Reshaping an antibody interface against a Thoeris anti-defense 2-like protein

The target is a Thoeris anti-defense 2-like domain-containing protein, possibly just one domain of it.

Target sequence: MNYGQAIEGMKRGGAARRTVGSLVRIVERGTPLEYIEIVEAGVGRKPYVPTVADQLAEDWQIAQAPVKVVAA

Starting antibody Fv: VH: QVQLVQSGGGLVQPGGSLRVSCAASGFTIGDYVLDWVRQAPGKGFEWVGRSRSKKYNFTTEYAASVRGRFTISRHTSEDLLYLELNTVKTEDTAVYFCARLPDPGDLFSPVLNLLDIWGQGTMVTVSS VL: DIQMTQSPSSVSASVGDRVIITCRASQGIEEELAWYQQKPGRAPRLLIYDASRLQSGVPSRFSGRGSGTEFTLTINSLQPEDFATYYCQQHYDTKNTFGGGTKVEIK

In silico complex, binder last:
């Protein structure tokens, strides 16, 4: 699926990734702190800033994974 | 089929040096974050350090107990990870494990330091 | 650092028994907890992650539960091959911290 489809899937509660890529998901849903988070093993959790490659990619995948709210 | 195979280790005197190695089989080691974890005889686990994936230019991080004495490096063309132990102390005596961090995207789970595949371990003994 | 406290340190049980192992975190870690099995002279094997998700190939007699700071691993009919030491580990932050281990001995 493309980037726009991945965004719409996350709005419905899913988590998204590219074929070889980190997990992205919407956190703090319905609050003023809502944002898209990227989770990178051994690095951390941070706000997702898409690359041009991410925006043009068609290898996005969506799943209803266990979505966890990370307490700051 | 997917595994980490370790080599090296052995007996070393205090103040000495040695290298332990970790080889990937069934996956490309450069695509993964890998940790070194040690277990002293009869004790639990202590995290030693981390080598991040190629995406993060193989940057490293070390536990305070080994920082400045140990070095983690990679030989990506041969799918190898190294741990160089320098200026060793008797408290460095342990079995050293390399272990792989799975990609959160592969699990669809926000795991940050899960260790899904472990090497068989390499004994390092520091004594005179 | 997030400290992990594991109990009991050892347990002796018979084949078919139900064994329960407890792990406590020094702060809330949501469901970000793993359980490992280690047999003598061997590397650890991942059993459970996300507190309750069974790793592929792990028998269904193993189960996990908990969230926040309190977690349990349950073996629901101990088998001879379950003789091992079990460790919890938080995967909530980037720094690995492990419980002290629980040795399960079969009578």
């Amino acid at each position: 699926m493309n980037y726009g489809q991945a965004i719409e899937g996350m709005k419905r509660g899913g988590a998204a990734r590219r074929t070889v890529g980190s997990l992205v998901r919407i956190v703090e849903r319905g609050t003023p702190l809502e944002y898209i988070e990227i989770v990178e093993a051994g690095v951390g959790r941070k706000p997702y800033v898409p690359t041009v490659a991410d925006q043009l990619a068609e290898d996005w995948q969506i799943a209803q994974a266990p979505v966890k709210v990370v307490a700051a | 089929q997917v595994q980490l195979v370790q080599s090296g280790g052995g007996l070393v005197q205090p103040g000495g040096s040695l290298r332990v190695s970790c080889a990937a089989s069934g996956f490309t080691i450069g695509d993964y974050v890998l940790d070194w974890v040690r277990q002293a005889p009869g004790k639990g686990f202590e995290w030693v350090g981390r080598s991040r994936s190629k995406k993060y230019n193989f940057t490293t991080e070390y536990a305070a107990s080994v920082r400045g004495r140990f070095t983690i490096s990679r030989h990506t063309s041969e799918d190898l990870l190294y741990l160089e132990l320098n200026t060793v102390k008797t408290e460095d005596t342990a079995v050293y494990f390399c272990a792989r961090l799975p990609d959160p995207g592969d699990l669809f789970s926000p795991v940050l330091n899960l260790l899904d595949i472990w090497g068989q371990g390499t004994m390092v003994t520091v004594s005179s | 650092d997030i400290q992990m406290t594991q109990s009991p340190s050892s347990v002796s049980a018979s084949v078919g028994d139900r064994v329960i192992i407890t792990c406590r975190a020094s702060q809330g870690i949501e469901e970000e907890l793993a359980w490992y099995q280690q047999k003598p002279g061997r590397a650890p094997r991942l059993l459970i992650y996300d507190a309750s998700r069974l790793q592929s190939g792990v028998p269904s007699r193993f189960s996990g539960r908990g969230s926040g700071t309190e977690f349990t691993l349950t073996i629901n009919s101990l088998q001879p091959e379950d003789f091992a030491t079990y460790y919890c580990q938080q995967h909530y932050d980037t720094k690995n911290t492990f419980g002290g281990g629980t040795k399960v001995e079969i009578k």

The site spans strands and loops, mixing nonpolar residues (Ala15, Leu23, Val39, Ala63) with charged ones (Arg17, Glu40, Arg45) and a turn at Ala41 and Gly42. Antibody residues carry H: or L: and are numbered sequentially along each chain; unprefixed residues are the target's. All structures and binding effects here are model predictions, not experimental findings. Each mutant is compared with the parent sequence, the best design so far, and its replacements are kept only if it does better.

H:L107Y alters a CDR-H3 leucine with no steady target contact. The substitution is predicted to reduce affinity. No reliable bound structure emerges, and the contacts do not explain why.

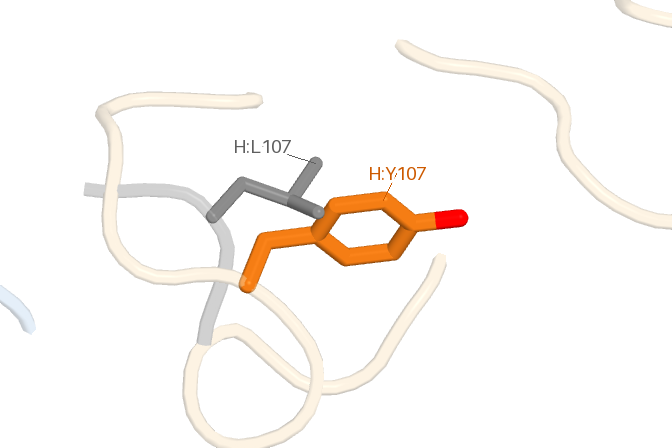
H:L107Y, with no target residue near enough to draw; close-ups show old side chains in gray, new ones in orange and target residues in blue. Only one of the repeated predictions is pictured each time, with dashes for its possible hydrogen bonds; some don't hold up in repeat predictions, and the text doesn't count them.

In H:G105W/L112A, the glycine hydrogen-bonds through its backbone to Arg17, while the leucine lies against Gly44 and Arg45 and forms a backbone bond with Gly42. Given this pair, the model would expect improved binding, and it becomes the parent sequence. H:Trp105 spreads over Ala16, Arg17 and Gln61 through Ala63, and H:Ala112 keeps the Gly42 bond. Added buried surface may outweigh a lost H:Asp106 salt bridge to Arg17, though neither replacement is tested alone.

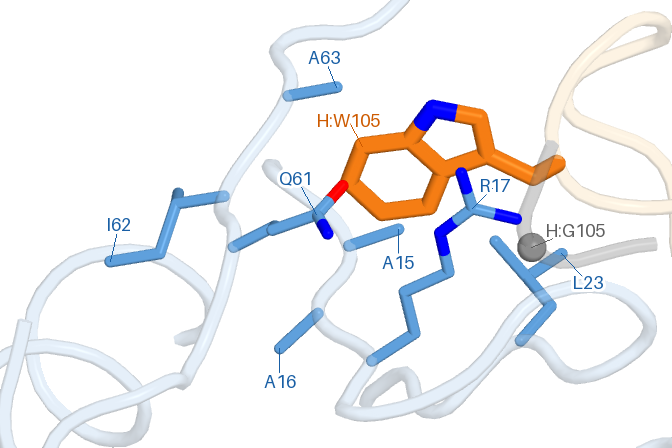
H:G105W beside target Ala16, Arg17 and Gln61 through Ala63.

H:P104N/N113S changes a proline resting on Gly21, Ser22, Leu23 and Val39, and an asparagine grazing Gly42. I'd call it a heavy loser for predicted binding. H:Asn104 retains Leu23 and bonds to the Val39 backbone, while H:Ser113 makes no steady contact. Losing proline's rigidity and nonpolar surface may contribute.

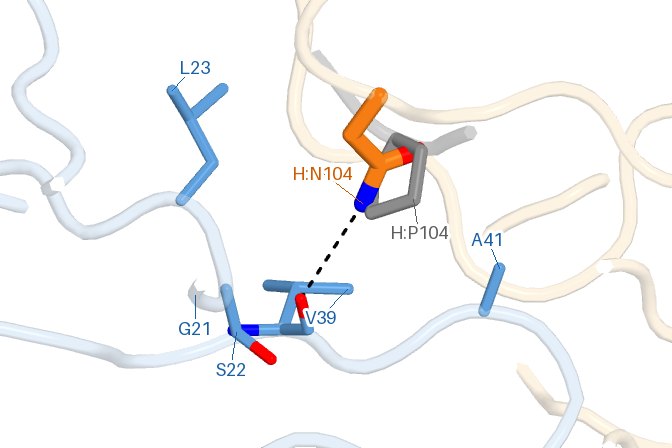
H:P104N near target Gly21, Leu23 and Val39.

H:P104N/A112M pairs the same proline replacement with one at the alanine contacting Gly42 and Gly44. These substitutions sharply reduce predicted affinity. H:Met112 reaches Val39 and Glu40, but H:Asn104 again gives up Gly21 and Ser22, and H:Val33 leaves the turn. Suspicion falls on the shared asparagine, without clearing methionine.

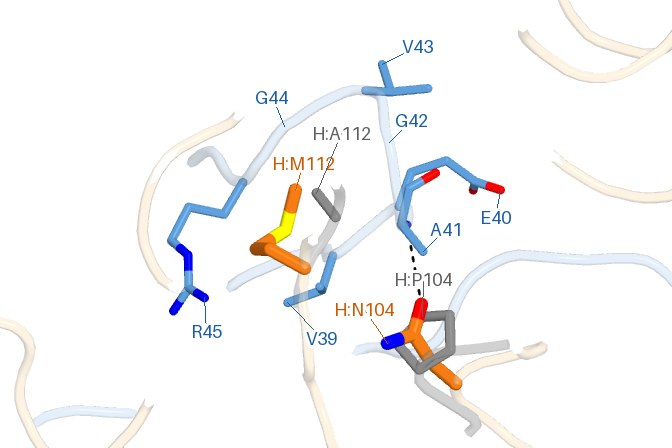
H:P104N/A112M with target Val39 through Arg45.

H:P110R replaces a proline lying against Arg25 and Val39. Here the model would expect diminished binding. The arginine gains a salt bridge to Glu37 but sits near the like-charged Arg45, and H:Lys55 loses its bonds to Thr19 and Glu40. In this parent sequence, the costs apparently exceed the gain.

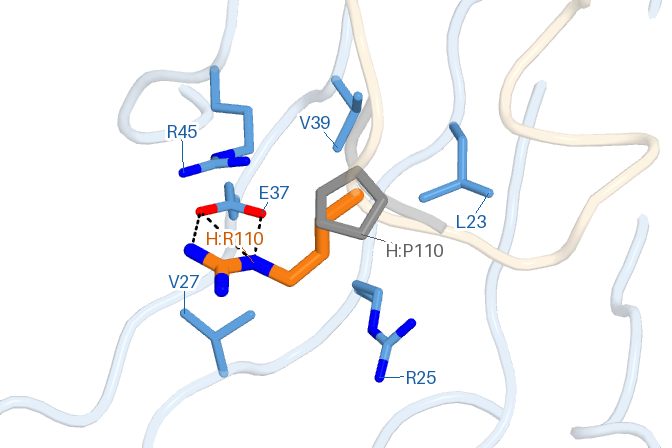
H:P110R among target Arg25, Glu37, Val39 and Arg45.

H:A112Y enlarges the alanine beside Gly42 and Gly44. I'd call it a major loser for modelled binding. The model cannot place the antibody with confidence, perhaps because a bulky ring fits poorly so close to the target backbone.

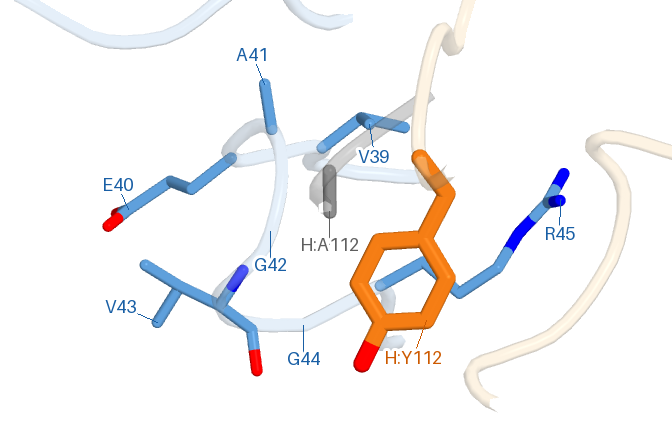
H:A112Y alongside target Val39 through Arg45.

H:K55N changes a CDR-H2 lysine that bonds to Thr19 and the Val20 backbone and forms a salt bridge with Glu40. The substitution enhances predicted affinity and joins the parent sequence. Asparagine keeps only the Val20 bond, while L:Thr94 picks up Val43. A shorter side chain may be cheaper to hold still, but the contacts alone do not explain the gain.

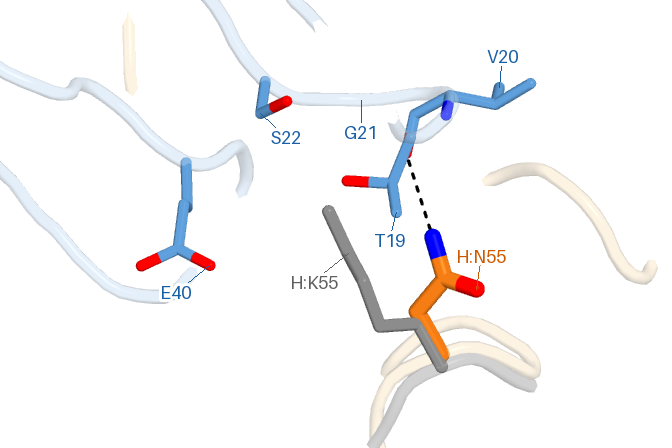
H:K55N near target Thr19, Val20 and Glu40.

H:V33F/F108L alters the valine against Ala41 and Gly42 and the phenylalanine covering Gly14, Ala15 and Gln64 through Pro66. Given both, the model would expect greatly diminished binding. No dependable complex results; crowding at the turn or loss of the flat ring could be responsible.

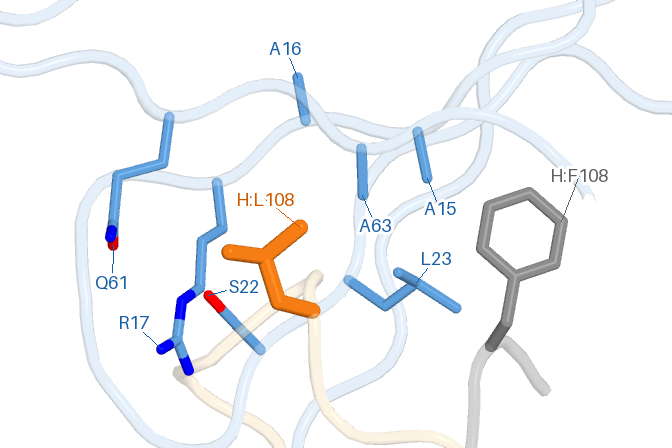
H:F108L laid onto the parent's pose, near target Ala15, Arg17, Leu23 and Ala63.

H:W105E/F108M replaces that phenylalanine and the tryptophan spanning Ala15 through Arg17, Leu23 and Gln61 through Ala63. I'd call this a severe loser for predicted binding. The docking becomes uncertain, plausibly because both rings are gone and a charge faces a largely nonpolar patch.

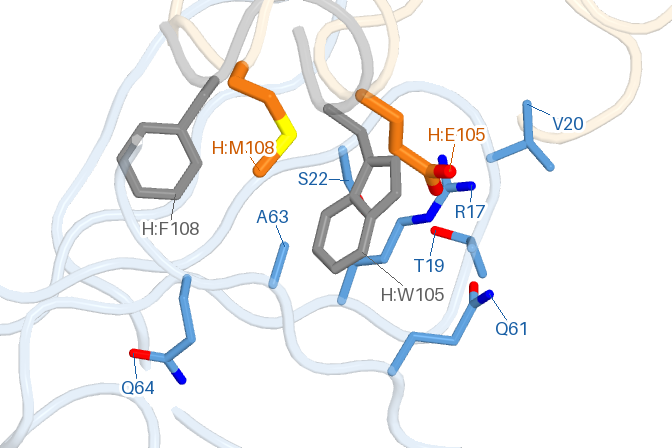
H:W105E/F108M laid onto the parent's pose, near target Arg17, Gln61, Ala63 and Gln64.

H:R52M/W105Q changes the same tryptophan and an arginine bonded to the Gly42 backbone. The substitutions strongly reduce predicted affinity, and no binding mode is convincing. Methionine cannot supply that hydrogen bond and glutamine lacks the ring's breadth, so either may matter.

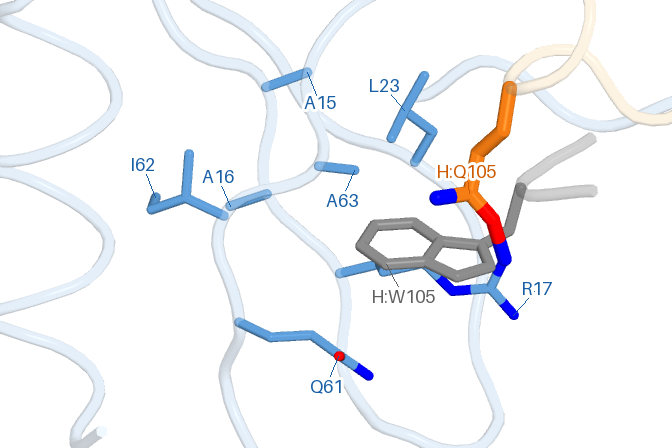
H:W105Q facing target Ala15 through Arg17 and Gln61 through Ala63.

In H:D103E/L:E32Q, the aspartate pairs with Arg17 and bonds to the Gly21 backbone, while the glutamate pairs with Arg45. The model would expect much weaker binding. H:Glu103 keeps its salt bridge but loses the backbone bond, and L:Gln32 only brushes Arg45. Both reach and charge may count.

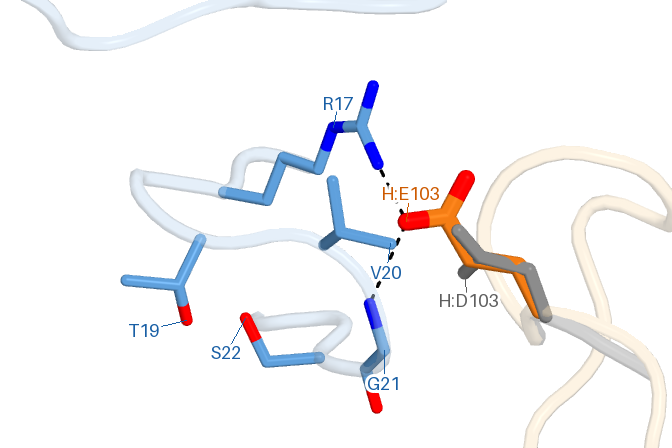
H:D103E near target Arg17, Val20 and Gly21.

H:D103L/A112G replaces that aspartate and the alanine at Gly42 and Gly44. I'd call it a heavy loser for computed binding. The model settles on no trustworthy arrangement. Leucine cannot pair with Arg17, and glycine may loosen the loop.

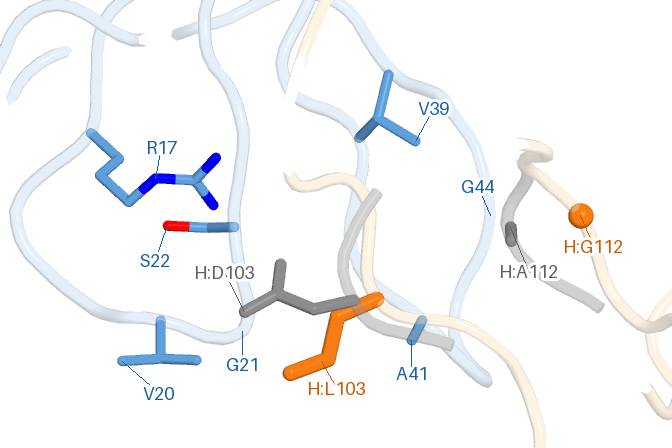
H:D103L/A112G with target Arg17, Gly21, Ala41 and Gly44.

H:N113V changes the asparagine that just grazes Gly42. The substitution greatly reduces predicted affinity. Valine has no steady target contact, and so small a contact change explains little; asparagine may instead support the loop's shape.

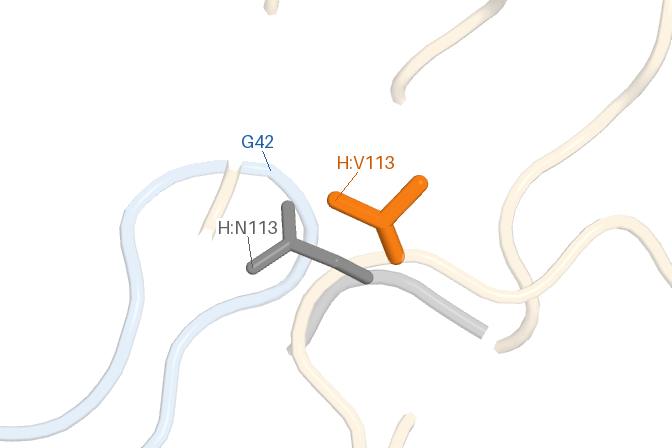
H:N113V beside target Gly42.

H:W105F/A112Y revisits the tryptophan on the Ala15 to Ala63 patch and the alanine by the turn. Given this pair, the model would expect far poorer binding. H:Phe105 loses Ala15 and Ala16, and although H:Tyr112 touches more of the target, H:Asn55 loses its Val20 bond. Tyrosine already fares badly alone, so phenylalanine cannot be judged separately.

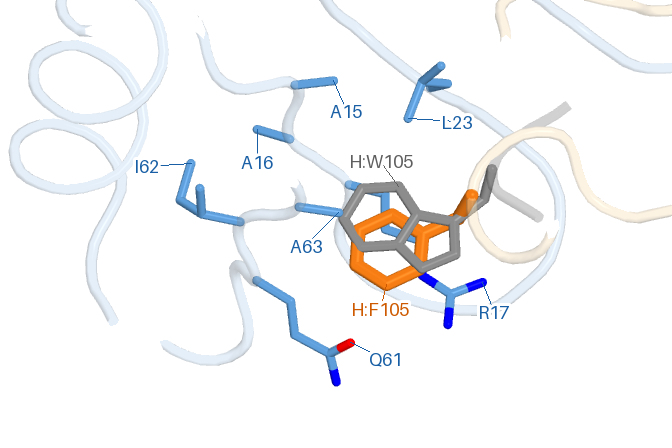
H:W105F against target Arg17, Leu23 and Gln61 through Ala63.

H:F108W enlarges the ring over Gly14, Ala15 and Gln64 through Pro66. I'd call it a loser for predicted binding. Tryptophan adds Ala63, but H:Pro110 slips off Val39, suggesting that the extra bulk shifts the loop.

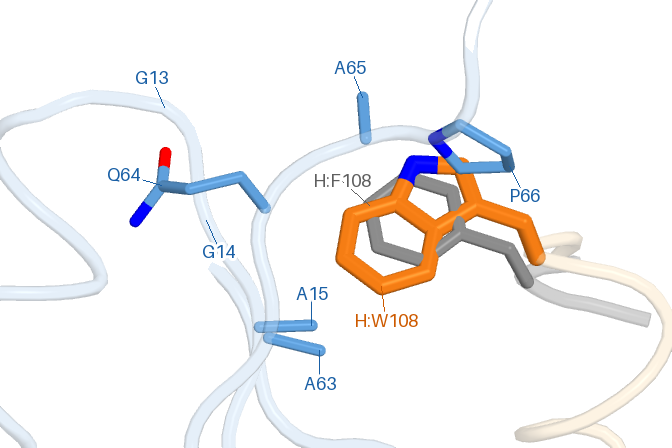
H:F108W over target Gly14, Ala15 and Ala63 through Pro66.

H:P104A replaces the proline, which now touches Gly21, Leu23 and Ala41. The substitution sharply reduces predicted affinity. Alanine retains only Leu23, and H:Asn55 loses its Val20 bond. This single change supports the idea that proline provides both fit and rigidity.

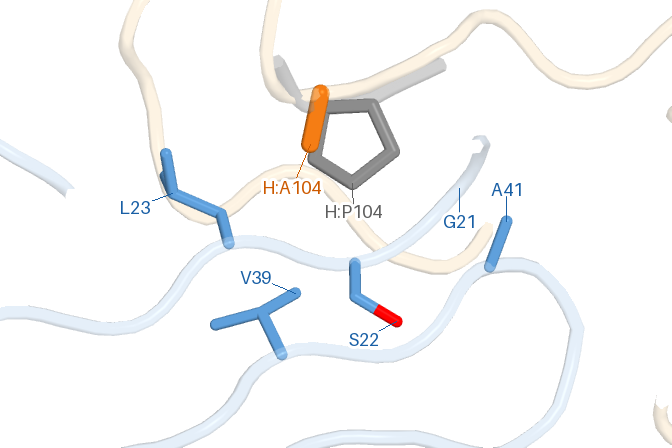
H:P104A near target Gly21, Leu23 and Ala41.

H:S109H/P110R changes a serine skimming Leu23 and the proline on Arg25 and Val39. The model would expect improved binding, and both replacements are kept. H:His109 still only skims Leu23, H:Arg110 pairs with Glu37 despite nearby Arg45, and H:Phe108 gains Arg25. Arginine alone fared worse when H:Lys55 was present, so the reversal could reflect H:His109, H:Asn55 or both.

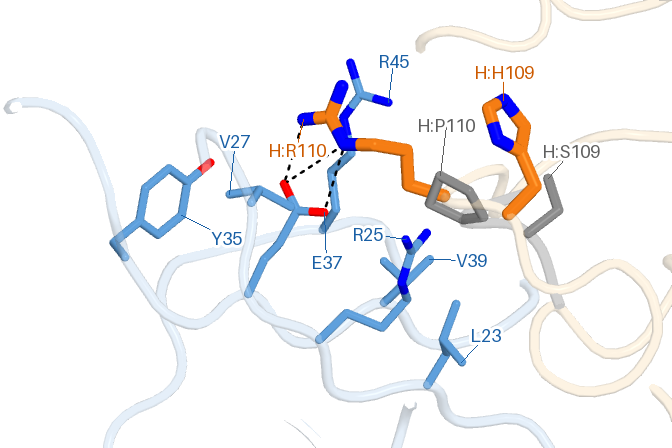
H:S109H/P110R near target Leu23, Arg25, Glu37 and Arg45.

The best design overall carries H:K55N/G105W/S109H/P110R/L112A. It is predicted to bind far better than the starting antibody, with a confidently modelled interface.

Final sequence: VH: QVQLVQSGGGLVQPGGSLRVSCAASGFTIGDYVLDWVRQAPGKGFEWVGRSRSKNYNFTTEYAASVRGRFTISRHTSEDLLYLELNTVKTEDTAVYFCARLPDPWDLFHRVANLLDIWGQGTMVTVSS VL: DIQMTQSPSSVSASVGDRVIITCRASQGIEEELAWYQQKPGRAPRLLIYDASRLQSGVPSRFSGRGSGTEFTLTINSLQPEDFATYYCQQHYDTKNTFGGGTKVEIK

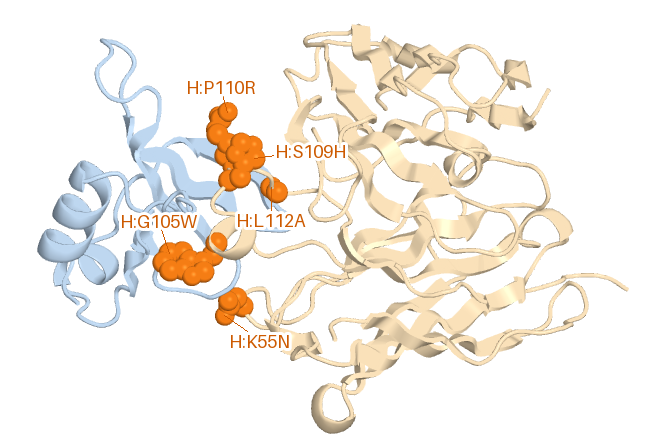
The final complex, with the target in pale blue, the antibody in pale orange and changed side chains as orange spheres.

The predictions favor an interface carried mainly by CDR-H3: tryptophan at H:105 over Ala15 through Arg17 and Gln61 through Ala63, phenylalanine at H:108 toward Pro66, and proline at H:104 against Leu23 and Val39. The Gly42 turn appears to suit small neighbors, H:Ala112 and H:Val33, with backbone hydrogen bonds from H:Arg50 and H:Arg52. Acids meet the target's arginines, H:Asp103 at Arg17 and L:Glu30 and L:Glu32 at Arg45. Asparagine is preferred over lysine at H:55, while arginine at H:110, facing Glu37, is favored only in the company of H:His109 and H:Asn55.

The predictions argue against tyrosine at H:112, a larger ring at H:108, replacing H:Pro104, and combinations that remove the aromatic rings or the paired acids. They also advise caution at H:Leu107 and H:Asn113, where residues with little or no target contact still appear to matter.